Designing an antibody against an Amycolatopsis anti-sigma factor antagonist

The target is an anti-sigma factor antagonist from the bacterium Amycolatopsis, and the sequence used here may be just one domain of the protein. The binder is an antibody Fv, made of a heavy and a light variable domain.

Target sequence: MSPLDISVTASDTDTVVTVSGEIDLAVSDSLRRSLEEELRFTPAALIADLSKVTFCDSSGFTAFVQIRAKAEEAGVPFILVTQERALLRPMSLLGLDAVFNVHPTLDSARDSLTH

Starting antibody: VH: QVQLQESGAELVRPGASVKLSCKASGYSIFLLNTNWVKQRPGQGLEWIGNINPKYNNLNYNQKFKDKATLTVDKSSNTAYIQLSSPTSEDSAVYYCTRIALLQYYWGQGTTLTVSA VL: DIQLTQSPALMSASPGEKVTMTCSASSSVSMFYWYQQKPRSSPKPWIYLASNLASGVPARFSGSGSGTSYSLTISSMEAEDAATYYCQQLGWDPGTFGGGTKLELK

Here is the predicted structure of the unmutated complex.
Amino acid sequence: MSPLDISVTASDTDTVVTVSGEIDLAVSDSLRRSLEEELRFTPAALIADLSKVTFCDSSGFTAFVQIRAKAEEAGVPFILVTQERALLRPMSLLGLDAVFNVHPTLDSARDSLTH
Amino acid sequence: QVQLQESGAELVRPGASVKLSCKASGYSIFLLNTNWVKQRPGQGLEWIGNINPKYNNLNYNQKFKDKATLTVDKSSNTAYIQLSSPTSEDSAVYYCTRIALLQYYWGQGTTLTVSA
Amino acid sequence: DIQLTQSPALMSASPGEKVTMTCSASSSVSMFYWYQQKPRSSPKPWIYLASNLASGVPARFSGSGSGTSYSLTISSMEAEDAATYYCQQLGWDPGTFGGGTKLELK
């Protein structure tokens, strides 16, 4: 199992939670709590940078759905960053690409917030 | 309030192309994936493929790529599956499904019988 | 293709008994679902994303698992729970289903 690493970078324009490794049941609660904590600061936008995430199971997608709902309640844009087929394909199959705001790169995500 | 209404049972001769329909109500069929699933008598479920016309996503289980053609019609809010050159192995119940908020919704199924 | 093996294929339970059935995957899966199907009816979504109850599903049902091992549990069997239960994985094409567990009322 690849260890999950989570780091947070906050700025005036957004908060980026950078995640690397595999998202599964063992780590999904820790990830959800980290995203919830950052959301309580009501950032201008919350970005989950998943560009180094190589796998996400049902527990991980459940966490992201829960965070999206909370972000919507708080009026905070919530963006996922990934190009990984292992994430994009399940999202497309379940129609989650219509639910989440997904960008291929962090730069693309940031550009969407200013335009 | 979401409903998927499938066409009625079909009896066809081998080789006679057949087109089954799935009419959506309560949402636009252009906004979400429509999946098709096959269930043969006494057997389990097989995913055939899906279509999302908004994103031009059309994906097939490789087993069905030469058998099934998935289409949608926005004006009637209806998805279709066309089965080419049917054989007795194609006799099954065909379900359309759609995903809403991480859940699948299923039509009632269409029984297709291909005569011997 | 990812193969899903459900165990047992057939089981019975008396009212009030705890029921547990399993679904094993040939490799780690991403999205995982359970369905309930009664005779002459379409499959109904039952548990989505491994552990979340679909709308209208009684609280006596629960789902758990990750990686290659998943289970569905009924804390206390009721007559209406007699059905065939299917597991499904999504995330790897083709999306695959298990062969089913038929649960009968004893």

The site has two main parts. One runs from target F55, C56 and D57 in a loop into a helix bearing S58, F61 and T62, with L25 on another loop. The other is a mostly helical stretch from target R89 to D97, which includes P90, S92 and the leucines L93, L94 and L96. Residues are numbered sequentially along each chain, and antibody residues are marked heavy or light.

All structures and binding effects here come from computation, not measurement, and they may be mistaken. Each variant is built on the best design so far, called the reference, and is compared with it. At the outset, the reference is the starting antibody.

What happens with heavy L102->V, in CDR-H3?

Prediction: The variant is about as likely to bind as the reference, by the model. Neither leucine nor the shorter valine keeps a steady contact with the target in this comparison, so trimming the side chain probably costs little. The reference keeps its leucine.

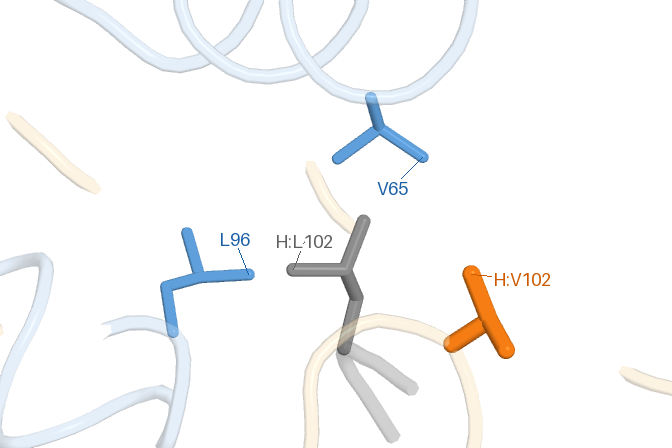
Heavy L102->V is shown with target V65 and L96, with the old side chain in gray, the new one in orange and the target's residues in blue. Throughout, dashed lines are the polar contacts of just the one model drawn; only those that persist from model to model count as bonds in the text.

How does light G91->S, in CDR-L3, fare?

Prediction: By the model, it is much less likely to bind. The glycine only grazes target R89, P90 and L93, and with serine the antibody cannot be placed on the target with any certainty. Glycine has no side chain and can adopt backbone angles that other residues resist, so serine may crowd the interface or distort the loop. The mutation is dropped.

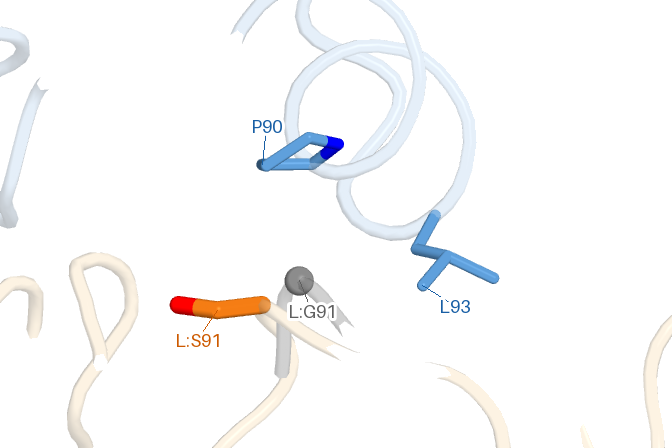
Light G91->S is shown with target P90 and L93.

And light G91->A, at the same position?

Prediction: This variant is less likely to bind, by the model, though the drop is smaller than with serine. Again the glancing contacts of glycine give way to an uncertain placement. Alanine adds only a methyl group, which suggests that serine's polarity is not the whole problem and that the position needs glycine's small size or flexibility. Glycine stays.

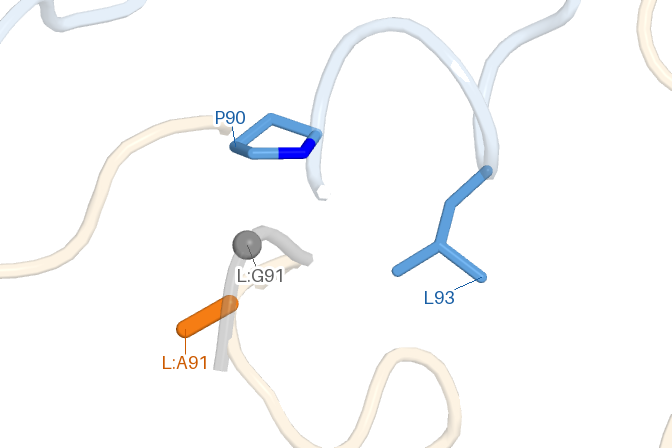
Light G91->A is shown with target P90 and L93.

What does heavy N33->K do in CDR-H1?

Prediction: The model makes this variant far less likely to bind. The asparagine forms a hydrogen bond to the backbone of target S92, whereas the lysine variant has no dependable binding arrangement. One possible reason is that a charged group is costly to bury beside the nonpolar target L93. The reference is unchanged.

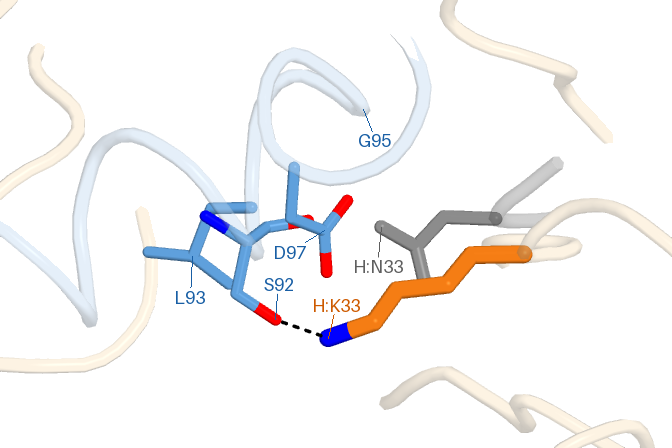
Heavy N33->K is shown with target S92, L93, G95 and D97.

What is the effect of light A50->T, in CDR-L2?

Prediction: Binding becomes much less likely, by the model. The alanine just brushes target S58, and with threonine the model finds no trustworthy way to seat the antibody. Threonine branches right next to the backbone and may need more room than this spot offers, although no reliable structure confirms a clash. Alanine is retained.

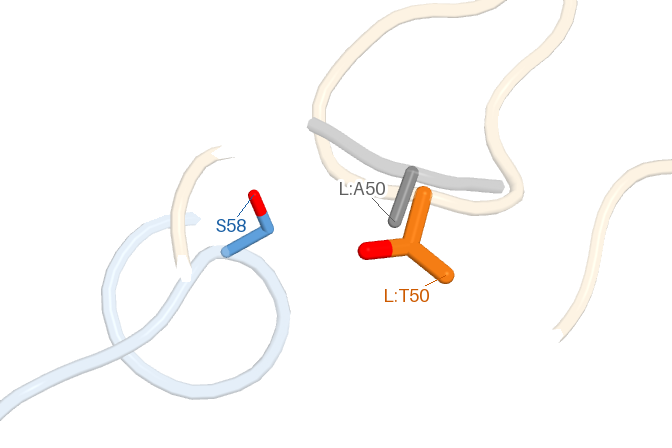
Light A50->T is shown with target S58, the variant laid onto the earlier design's pose.

How does light M31->F, in CDR-L1, compare?

Prediction: The modelled chance of binding stays about level. Methionine lies against target F61, P90, L94 and L96. Phenylalanine keeps F61, P90 and L94 but trades L96 for S58, and the antibody shifts on the target.

After the shift, heavy L101 and L102 make backbone hydrogen bonds with target G95 and L94 respectively, and heavy L102 also rests on L94. However, heavy N59 loses its hydrogen bond to target R89, and light S30 loses its bonds to the backbones of target C56 and S58. The gains and losses appear to cancel, and the reference keeps methionine.

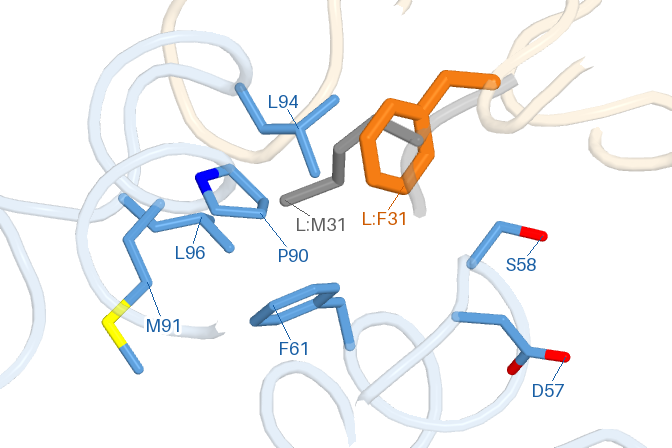
Light M31->F is shown with target D57, S58, F61, P90, M91, L94 and L96.

What comes of heavy N33->F, in CDR-H1?

Prediction: The variant is far more likely to bind, by the model. The asparagine's hydrogen bond to the target S92 backbone is replaced by a ring lying against S92 and L93. Elsewhere, heavy Y104 gains a hydrogen bond to the backbone of target L93, light M31 reaches L93, and light L49 reaches L94. In exchange, heavy N59 gives up its hydrogen bond to target R89, light M31 leaves F61, and light Y33 leaves L94.

Since lysine is also large and fares poorly here, the benefit probably comes from covering the target's leucine with a nonpolar surface, and not from bulk alone. This variant becomes the reference.

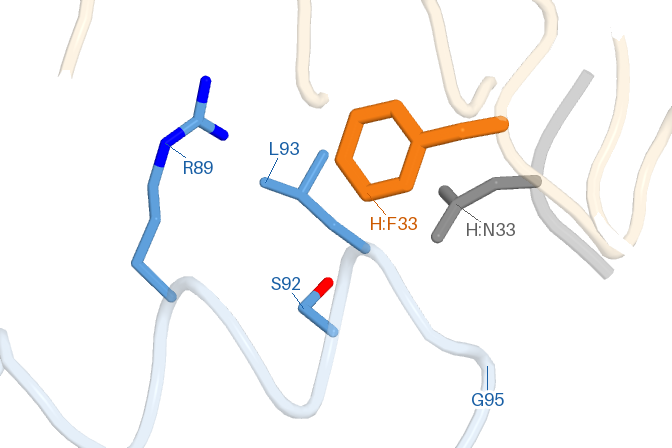
Heavy N33->F is shown with target R89, S92, L93 and G95.

What follows from light S30->D, in CDR-L1?

Prediction: Against the new reference, the model rates it much less likely to bind. The serine is hydrogen-bonded to target S58 and to the backbone of C56. Aspartate still bonds to S58 and touches both S58 and D57, but it loses C56 and puts a negative charge close to the negative D57.

The antibody shifts, plausibly because of that repulsion. Heavy Y104, light F32 and light N52 lose their hydrogen bonds to target L93, S58 and T62 respectively. Heavy L32 now meets target G95, heavy L101 meets V99, and heavy N52 bonds to S92, but these additions apparently fail to compensate. Serine stays.

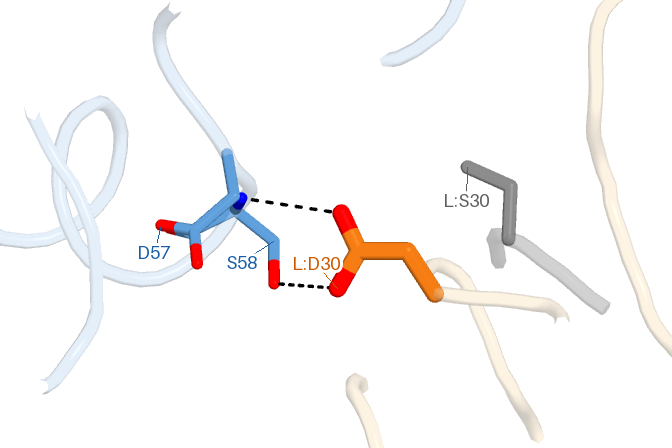
Light S30->D is shown with target D57 and S58, the old binder laid onto the new pose.

What about heavy L101->D, in CDR-H3?

Prediction: This variant is more likely to bind, by the model. Neither the leucine nor the aspartate has a lasting contact with the target, so the contacts do not explain the gain. Aspartate might suit a water-exposed position or favor a useful loop shape, but both ideas are speculation. The mutation joins heavy N33->F in the reference.

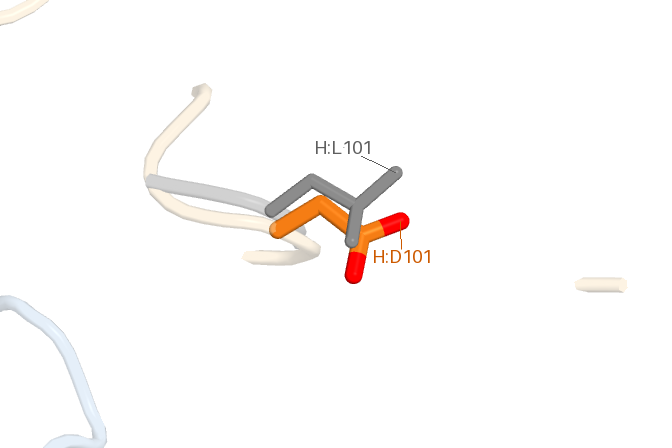
Heavy L101->D is shown, with no target residue close enough to be drawn.

Where does light L90->I, in CDR-L3, lead?

Prediction: The model finds binding about equally likely either way. In the current reference the leucine has no steady target contact, while isoleucine settles against target L93. The two side chains are alike in size and greasiness, and the added contact seems too minor to matter. The mutation is not carried forward.

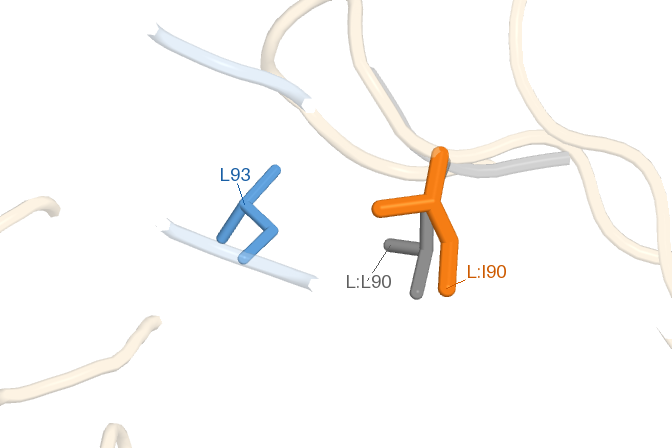
Light L90->I is shown with target L93.

How does the design respond to light M31->I, in CDR-L1?

Prediction: It becomes more likely to bind, by the model. Methionine and isoleucine both sit against target P90, L93 and L94, and with isoleucine light Y33 regains its contact with L94. The compact, less flexible side chain may fit this hydrophobic patch more neatly and leave room for the tyrosine. Phenylalanine brings no gain here, albeit in an earlier reference, so shape seems to matter as well as hydrophobicity. The reference now includes light M31->I.

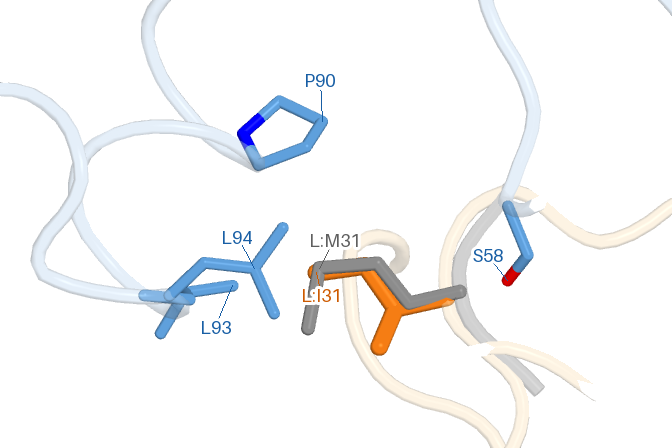
Light M31->I is shown with target S58, P90, L93 and L94.

What is the result of light W92->Y, in CDR-L3?

Prediction: The likelihood of binding is essentially unchanged in the model. Tryptophan and tyrosine both lean on target F55, so either aromatic ring appears to serve this contact. Tryptophan remains.

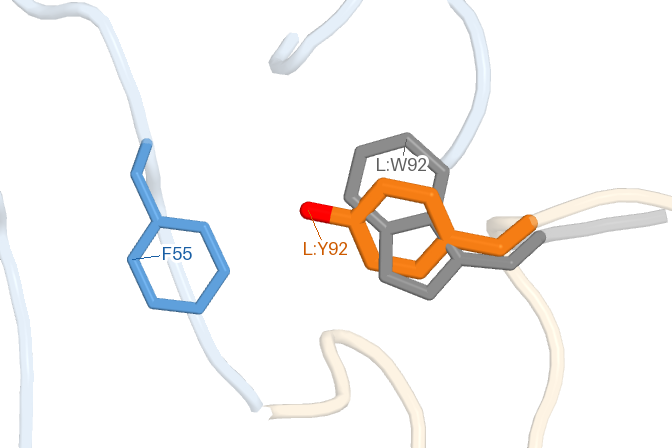
Light W92->Y is shown with target F55.

What happens with heavy N52->K, in CDR-H2?

Prediction: By the model, the variant is neither clearly more nor clearly less likely to bind. Asparagine makes only faint contact with target S92, while lysine forms a hydrogen bond to it and a salt bridge with target D97. The charges are complementary, but the cost of shedding water and restraining a long side chain may cancel the benefit. The reference keeps asparagine.

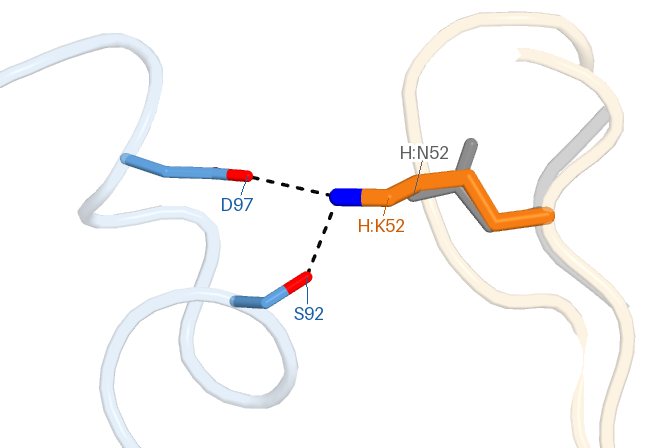
Heavy N52->K is shown with target S92 and D97.

How does heavy I99->L, in CDR-H3, turn out?

Prediction: It is roughly as likely to bind as the reference, by the model. Both side chains press against target L94, though with leucine light Y33 loses its contact there. Either aliphatic shape seems adequate, and the result cautions against crediting the light Y33 contact alone for the gain from light M31->I. Isoleucine stays.

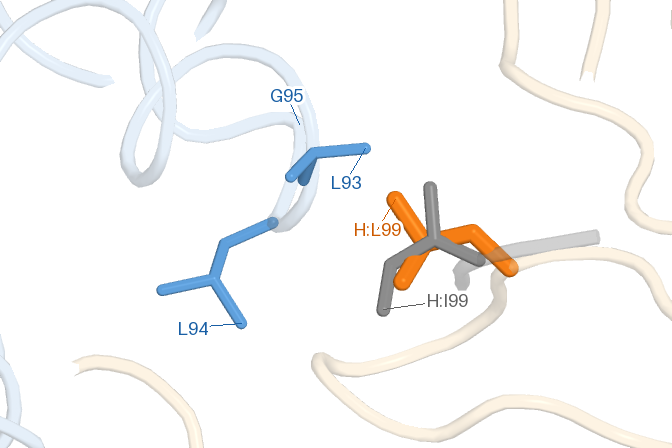
Heavy I99->L is shown with target L93, L94 and G95.

What does heavy N59->D do in CDR-H2?

Prediction: The model sees no appreciable change in the chance of binding. The asparagine only skims target R89, whereas aspartate forms a salt bridge with it, and heavy F33 also comes to rest against that arginine. Light D93 already pairs with target R89 in the reference, so another acidic partner may add little. The mutation is left out.

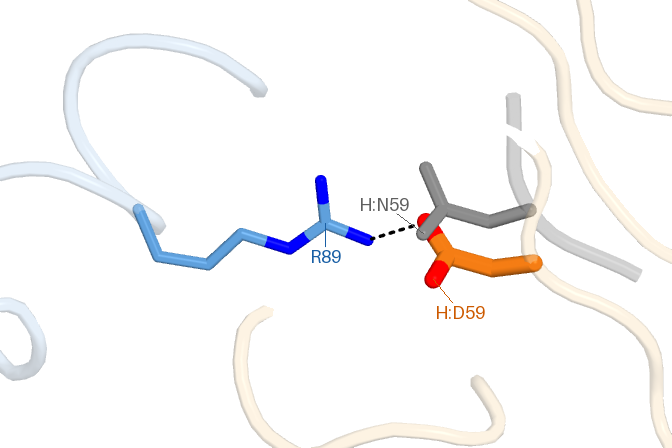
Heavy N59->D is shown with target R89.

The best design overall is therefore heavy N33->F + heavy L101->D + light M31->I. By the model, it is far more likely to bind than the starting antibody, and its interface is predicted with confidence.

Final antibody: VH: QVQLQESGAELVRPGASVKLSCKASGYSIFLLFTNWVKQRPGQGLEWIGNINPKYNNLNYNQKFKDKATLTVDKSSNTAYIQLSSPTSEDSAVYYCTRIADLQYYWGQGTTLTVSA VL: DIQLTQSPALMSASPGEKVTMTCSASSSVSIFYWYQQKPRSSPKPWIYLASNLASGVPARFSGSGSGTSYSLTISSMEAEDAATYYCQQLGWDPGTFGGGTKLELK

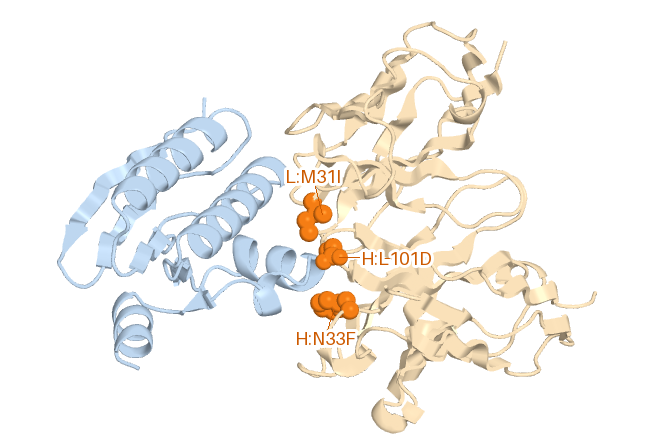
The whole final complex is shown with the target in pale blue, the binder in pale orange and the side chains that differ from the start as orange spheres.

For this target, the predictions favor nonpolar cover over P90, L93 and L94. An aromatic ring at heavy 33 lies on target S92 and L93, a compact branched side chain at light 31 meets P90, L93 and L94, and isoleucine or leucine at heavy 99 meets L94. In the final model, light Y33, light L49 and heavy L102 also close around target L94, with heavy L102 extending to V65 and L96. Toward the edge, tryptophan or tyrosine at light 92 suits target F55, and light S66 touches L25.

Around this core, the favored design keeps a set of polar anchors. Light S30 bonds to target C56 and S58, the light F32 backbone to S58, light N52 to T62, and heavy Y104 to the L93 backbone, while light D93 pairs with R89. Aspartate is favored over leucine at heavy 101, for reasons the contacts leave open.

The predictions argue against replacing the glycine at light 91, enlarging light A50 to threonine, putting lysine at heavy 33, or placing an acid at light 30 beside target D57. Extra salt bridges from CDR-H2 to target D97 or R89 are tolerated but bring no predicted gain.